A Helical Minibinder Against V-type ATP Synthase Subunit F

The surface covered by the binder was a largely nonpolar patch of V-type ATP synthase subunit F, from the TACK group of archaea. It comprised several strands and loops, a helix near the start of the chain and a tyrosine-rich helical stretch near the end. The 90-residue binder met this patch with its first and third helices. All structures and outcomes described here were computed, and no affinity was measured.

Target sequence: MGTSLRVSKGTIAVVGDETFVLGFRVAGAKKYFVVDVSAPEGVLKNELAQIFNSIYNDPDINLVIVHDALKSIVDKIRRALTHPLVIYVPDIKTASKMDVKEYYSSLIRRYLGISLELR

Starting binder sequence: DSEIIEALKELIKFLKEGKKRVDEIKDDSEFLKELKKAFDRATKLAKDLIEIAENEDEGSEEKYEILKKALAFELFFIAKYFLKYLKKKN

Predicted structure:
Amino acid sequence: MGTSLRVSKGTIAVVGDETFVLGFRVAGAKKYFVVDVSAPEGVLKNELAQIFNSIYNDPDINLVIVHDALKSIVDKIRRALTHPLVIYVPDIKTASKMDVKEYYSSLIRRYLGISLELR
Amino acid sequence: DSEIIEALKELIKFLKEGKKRVDEIKDDSEFLKELKKAFDRATKLAKDLIEIAENEDEGSEEKYEILKKALAFELFFIAKYFLKYLKKKN
Repeated sequence: MGTSLRVSKGTIAVVGDETFVLGFRVAGAKKYFVVDVSAPEGVLKNELAQIFNSIYNDPDINLVIVHDALKSIVDKIRRALTHPLVIYVPDIKTASKMDVKEYYSSLIRRYLGISLELR
Repeated sequence: DSEIIEALKELIKFLKEGKKRVDEIKDDSEFLKELKKAFDRATKLAKDLIEIAENEDEGSEEKYEILKKALAFELFFIAKYFLKYLKKKN
């Protein structure tokens, strides 16, 4: 509301456990929120509601990287909101349950298949 | 739509700055080599997502969601390789 004549600097926030956040902090993320992703759901819901309220009230945050274990709770908090942009990123535990390289390759093959069918 | 494009532009800035810092490290570790590749791939994906968001062709939603998932995995690789490099260094 008070920013109609100013350009806000965009920044990236990260939400996840300590290890998840550390990886993105080292990559350069300046805003981050640490939660225990294995905490009881009631505790997580309260913490994530507070975190996302802070995020919604920060005009500098336009992208949030979120640990994918939090997706079901965060989706309910966000509902249909499209800002900030949220990208759910797997952690090492989630990735170890699947063949990440094969899944990634299948994504790219699908994308290329759609593009090539226009020939 | 303009908010999504602005967010992706900020992600590209973040990725380019991160790669620049890695390029300044004088070390030939395989983790750093893979990290640089992941930064480049993530940057390309974010640029492709911007193009899709700017052009509303048929199939754009499916293409967008596929590339967004690929981008999420590249971000995972970036964090993973940074952490592996830090562990090896210590």

Each mutant was made from the baseline, meaning the best design so far, and compared with it. All replacements were in the binder.

Applied to the starting binder, L11Y together with K69M was predicted to be highly detrimental to binding. L11, in the first helix, had rested against target I12 and L63, while K69, in the third, had touched target L107 near the like charge of R110. The mutant could not be placed reliably on the target. A tyrosine may have been too bulky, but the two effects could not be separated.

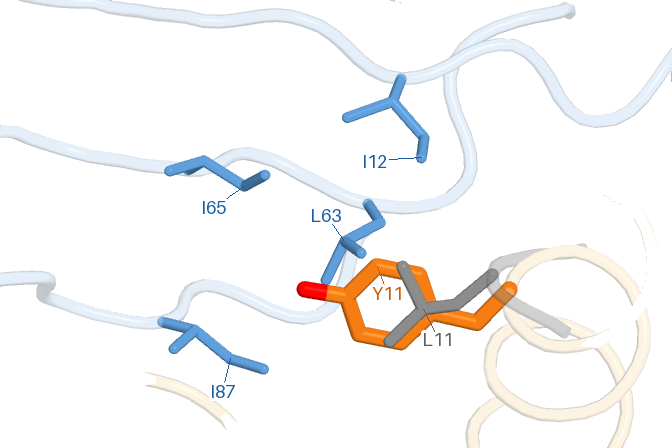
L11Y beside target I12, L63, I65 and I87, with the old side chain gray, the new one orange and target residues blue. Dashes in these pictures mark polar contacts in a single prediction; the text follows the consensus of the predictions, so the two can differ.

When the binder took on L75W, its predicted engagement with the target was severely impaired. L75, in the third helix, had nestled among target F24, I65, I87 and V89. With tryptophan, no dependable complex emerged, suggesting that this nonpolar pocket lacked room for a rigid double ring.

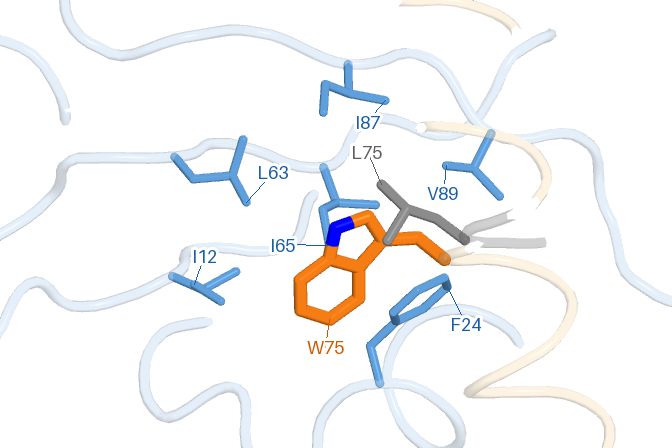
L75W amid target I12, F24, L63, I65, I87 and V89.

L11G pushed predicted binding sharply downward. Where leucine had leaned on the target's strand residues I12 and L63, glycine hardly reached them. Removing the side chain probably left a cavity, and glycine's flexibility may also have weakened the helix.

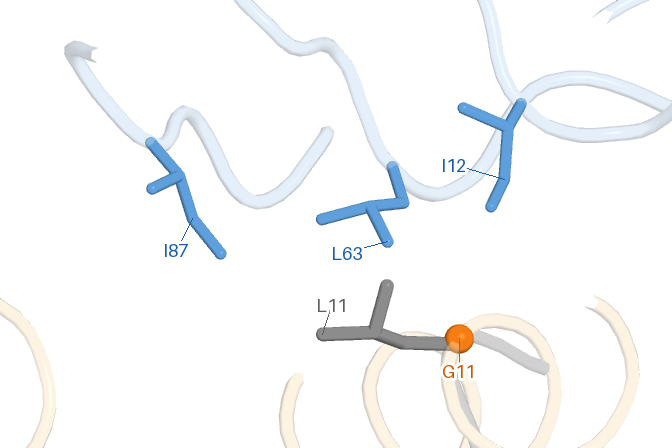
L11G near target I12, L63 and I87.

The modelled grip of the L11R mutant loosened greatly. Leucine's fit against target I12 and L63 gave way to a complex with no trustworthy arrangement. Burying a charge among such residues costs the water around it, a likely reason for the loss.

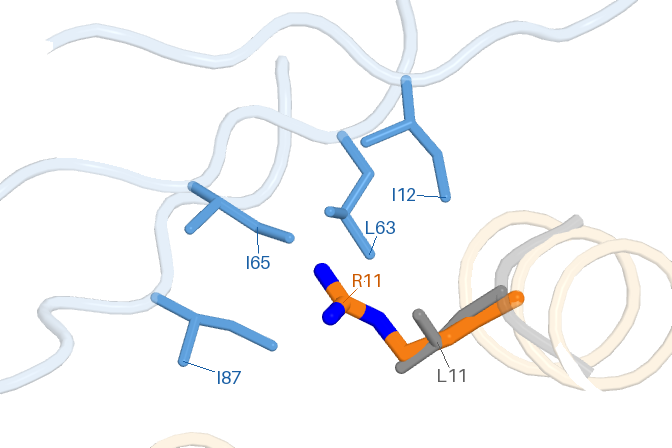
L11R, overlaid on the baseline pose, with target I12, L63, I65 and I87.

I66S was predicted to be very harmful to binding. I66, in the third helix, had lain against target L107, R110 and Y111, whereas serine only grazed Y111. Binder E62 and K63 also lost target I114, and K63 lost Y111. Although binder F73 gained target I92, the small polar side chain seemed unable to hold this end of the interface together.

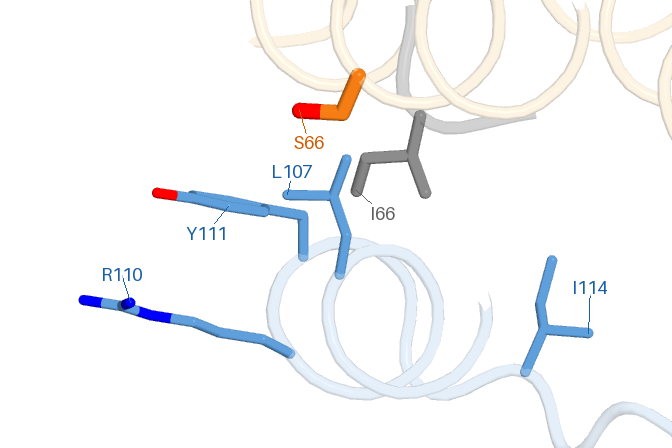
I66S facing target L107, R110, Y111 and I114.

With L83N, engagement was expected to be roughly preserved. Late in the third helix, leucine had touched target L22 and G23; asparagine instead formed a hydrogen bond to the backbone of target T19. The polar contact apparently made up for the nonpolar ones. With no clear gain, the baseline kept its leucine.

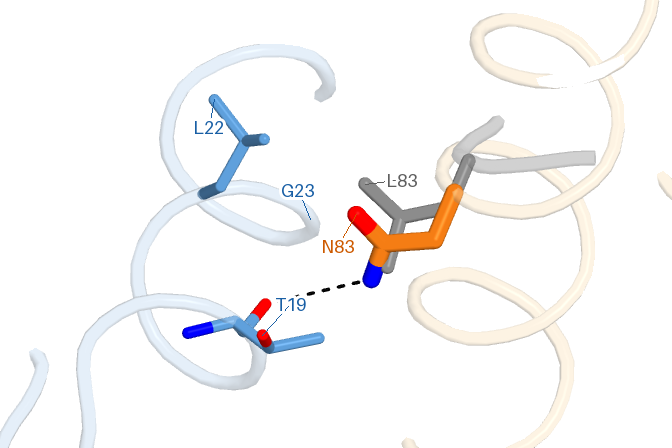
L83N beside target T19, L22 and G23.

E74L drove computed binding far downward. E74, in the third helix, had both touched target Y104 and hydrogen-bonded to it, and leucine could only touch it. Binder A70 gained target L107, but binder K68 lost its bond to the backbone of target V86, and binder L75 and F77 lost target I65 and V100, respectively. A polar partner for the tyrosine may have helped to seat the whole helix.

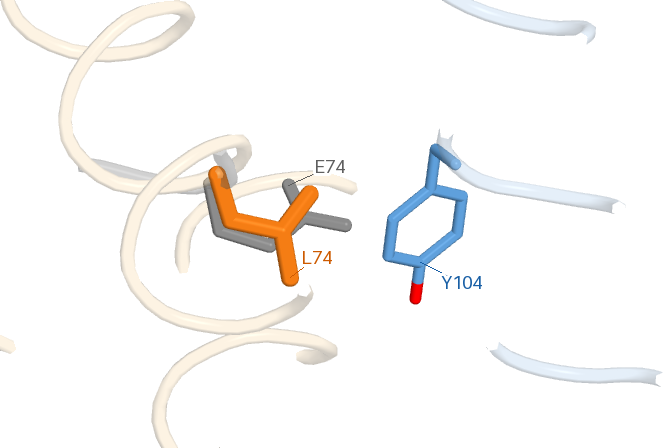
E74L next to target Y104.

The predicted hold of the R21M mutant slackened considerably. R21, in the first helix, had donated a hydrogen bond to the backbone of target A27. Methionine, long but unable to donate one, merely brushed V26 and A27. Binder F73 also lost target Y104, and a new bond from binder E3 to target T82 evidently did not compensate.

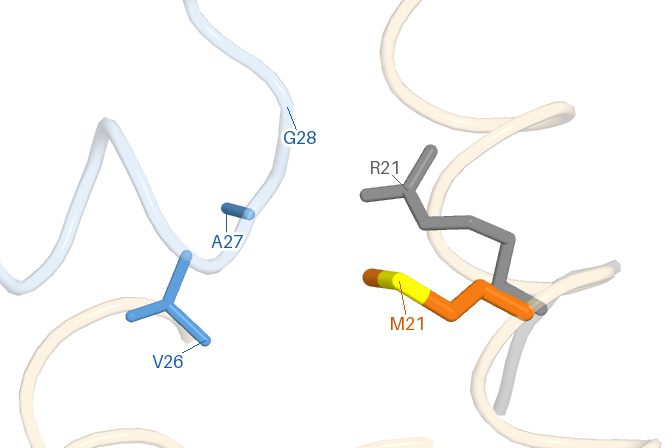
R21M near target V26, A27 and G28.

Applied together, K69I and E74D were predicted to be strongly detrimental. Isoleucine kept the lysine's contact with target L107 while removing the positive charge near R110. Aspartate still touched and hydrogen-bonded to target Y104, which binder R41 now reached too. These contacts did not explain the loss, and neither replacement could be blamed alone.

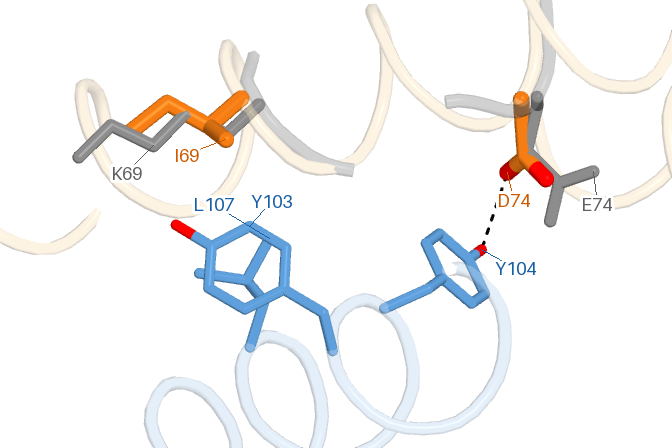
K69I and E74D with target Y103, Y104 and L107.

Once the binder took on F14K, its modelled engagement was badly impaired. The ring of F14, in the first helix, had covered target I12, A27, G28 and A29, and the lysine mutant found no convincing position on the target. A flexible, charged chain was presumably a poor cover for this mostly nonpolar spot.

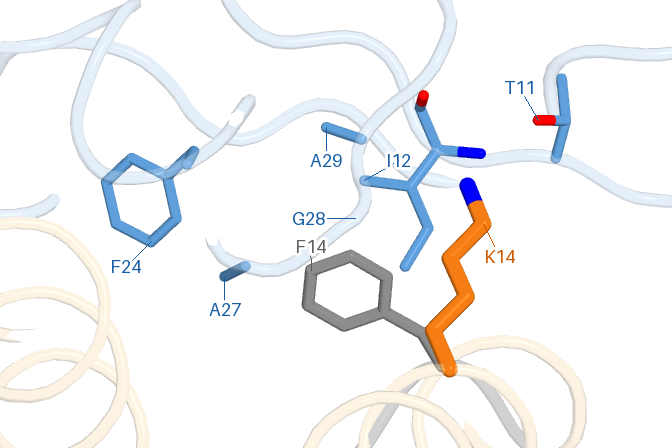
F14K, overlaid on the baseline pose, with target I12, F24, A27, G28 and A29.

L11K sent predicted binding steeply downward. As with arginine, the contacts with target I12 and L63 gave way to an uncertain complex. Taken together, the mutants at this position suggested a need for a nonpolar side chain of about leucine's size.

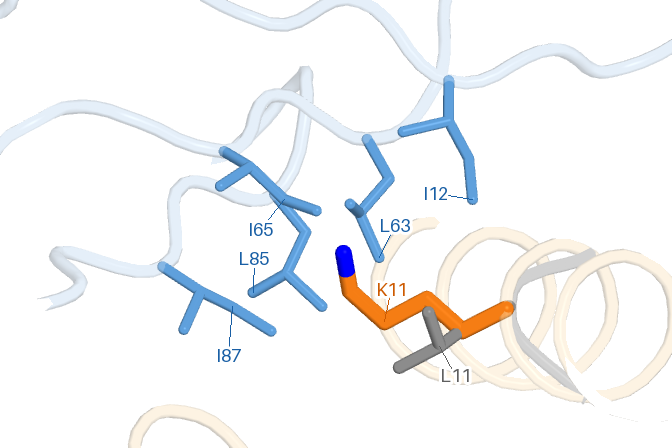
L11K, overlaid on the baseline pose, with target I12, L63, I65, L85 and I87.

The computed grip of the F73K mutant loosened markedly. F73, midway along the third helix, had sat among target P90, V100, Y103 and Y104, and lysine retained only Y103. Binder I66 also lost target L107 and Y111, and binder K63 lost target I114. The charge probably suited this hydrophobic hollow poorly, unsettling the helix farther along.

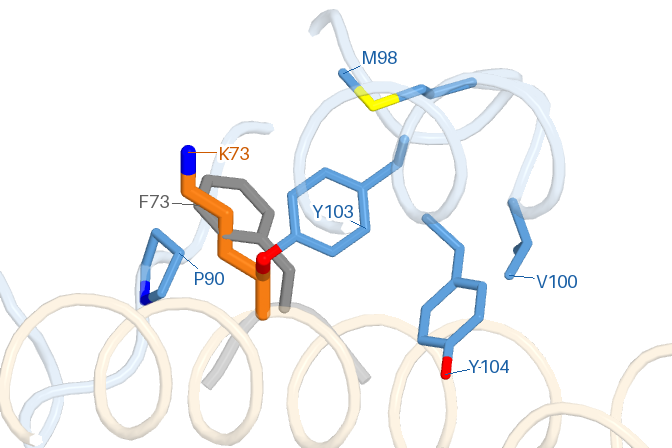
F73K among target P90, M98, V100, Y103 and Y104.

R21A was predicted to do great harm to binding. The arginine's hydrogen bond to the backbone of target A27 vanished, and alanine made no lasting contact, although binder F76 gained target V100. Since both long and short nonpolar replacements had fared badly, the arginine's polar tip was probably what mattered.

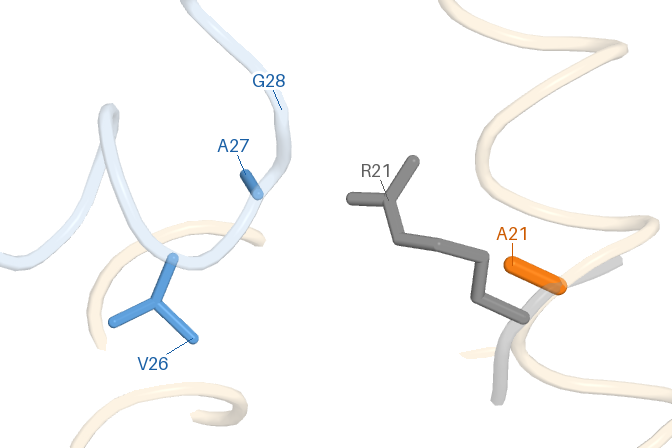
R21A near target V26, A27 and G28.

When the third helix took on Y64L and A72R, expected engagement was deeply impaired. Y64 had only skimmed target L85, while A72 had sat against target V89. The mutant yielded no credible bound structure. Arginine may have been too large and polar for the alanine's space, but neither change was tested alone.

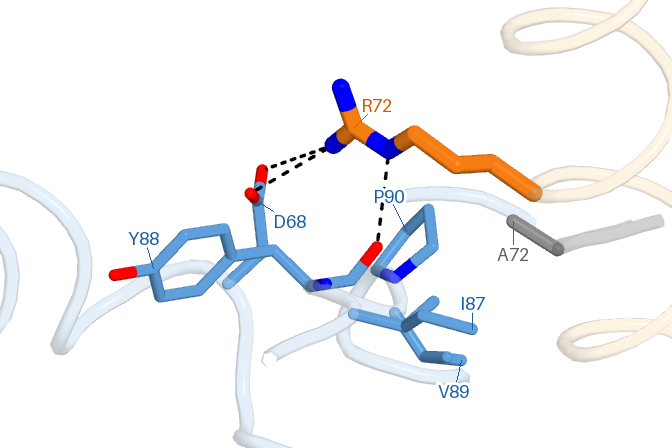
A72R with target D68, I87, Y88, V89 and P90.

E62F pushed predicted binding downward. E62, early in the third helix, had lain against target I114, yet phenylalanine made no stable contact. Binder K63 lost I114 too, and binder I66 lost target L107 and R110, while binder F77 and L83 gained target K101 and I92, respectively. The helix may have shifted; a nonpolar neighbor was no guarantee that an added ring would find a place.

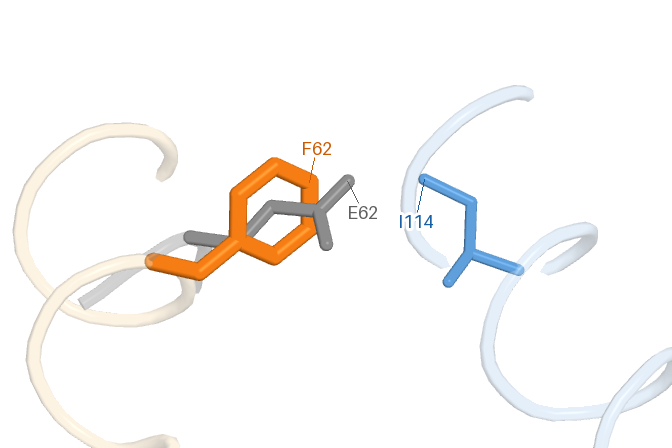
E62F beside target I114.

The modelled hold of the I66T mutant loosened. Threonine kept the isoleucine's contact with target Y111 but gave up L107 and R110, and binder E62 lost target I114. The loss was milder than with serine, consistent with a site that rewarded nonpolar bulk, which falls from isoleucine through threonine to serine.

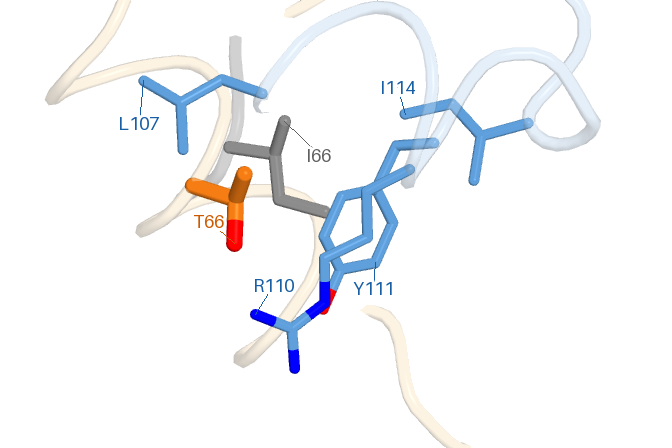
I66T facing target L107, R110, Y111 and I114.

Applied to this binder, F73I was predicted to be beneficial. Isoleucine kept the ring's contacts with target P90, V100, Y103 and Y104. In addition, binder F76 reached target V100, binder F77 reached K101 and binder A79 reached I92. A smaller side chain that, unlike lysine, remained hydrophobic may have let the helix settle closer. This mutant became the baseline.

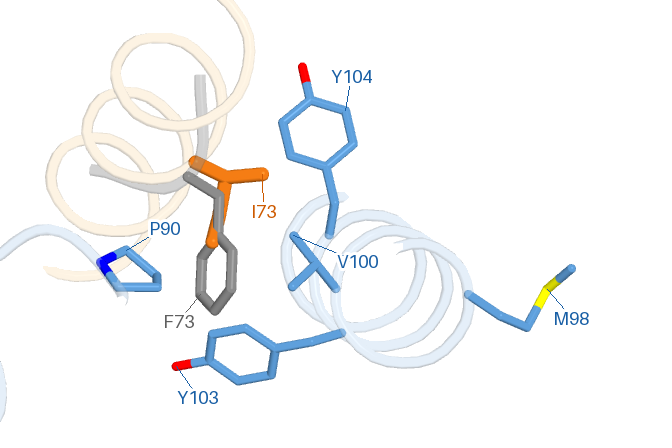
F73I among target P90, M98, V100, Y103 and Y104.

When the new baseline took on A70M and E74N, its predicted engagement was enhanced. In the third helix, A70 had touched target Y104, and methionine extended to L107 as well. Asparagine lay less closely against Y104 than glutamate had, but kept the hydrogen bond. Fuller nonpolar contact beside a preserved bond was a plausible explanation, though neither replacement could take the credit alone. Both were carried forward.

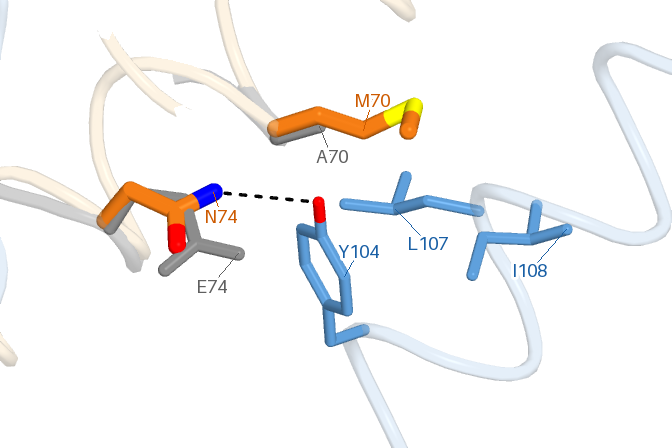
A70M and E74N with target Y104, L107 and I108.

Y64K together with L71M pushed computed binding far downward. Lysine lost the tyrosine's faint touch on target L85, while methionine kept leucine's contact with target I87. Binder K63 gained a hydrogen bond to target S115, and binder M70 reached target I108. However, binder R21 and K68 lost their bonds to the backbone of target A27 and V86, and binder I73 lost target P90. These scattered changes suggested a shifted binder, without showing which replacement was responsible.

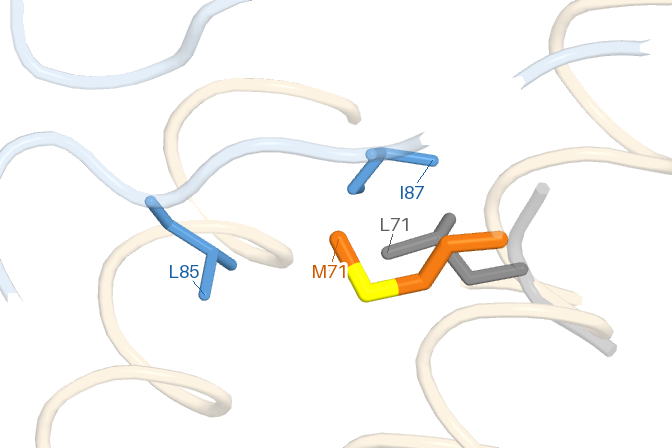
L71M beside target L85 and I87.

The best design overall therefore carried F73I, A70M and E74N. It was predicted to bind far better than the starting binder, with a confidently modelled interface.

Final binder sequence: DSEIIEALKELIKFLKEGKKRVDEIKDDSEFLKELKKAFDRATKLAKDLIEIAENEDEGSEEKYEILKKMLAINLFFIAKYFLKYLKKKN

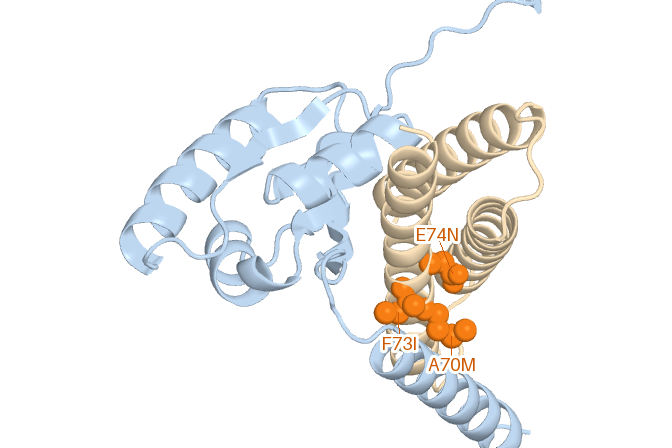
The whole final complex, with the target pale blue, the binder pale orange and side chains that differ from the start as orange spheres.

For this target, the predictions favored a nonpolar core of well-fitted side chains. On the binder's first helix, this meant leucine at 11 against the target's strands and phenylalanine at 14 over target I12 and A27 to A29. On the third, it meant isoleucine at 66 against target L107, R110 and Y111, leucine at 75 in the pocket around target F24 and I87, and isoleucine in preference to phenylalanine at 73, among target P90, V100, Y103 and Y104.

Around that core, the predictions favored arginine at binder position 21, bonding to the target backbone at A27, and a hydrogen-bonding partner for target Y104 at 74, best as asparagine paired with methionine at 70. That bond did not suffice in the mutant combining aspartate with K69I. Binder position 83 accepted leucine or asparagine.

The predictions disfavored positive charges at binder positions 11, 14 and 73, glycine at 11, small polar residues at 66, large rings at 62 and 75, and nonpolar replacements at 21 and 74. Binder positions 64, 69, 71 and 72 were changed only in pairs predicted to weaken binding, so their individual needs remained unresolved.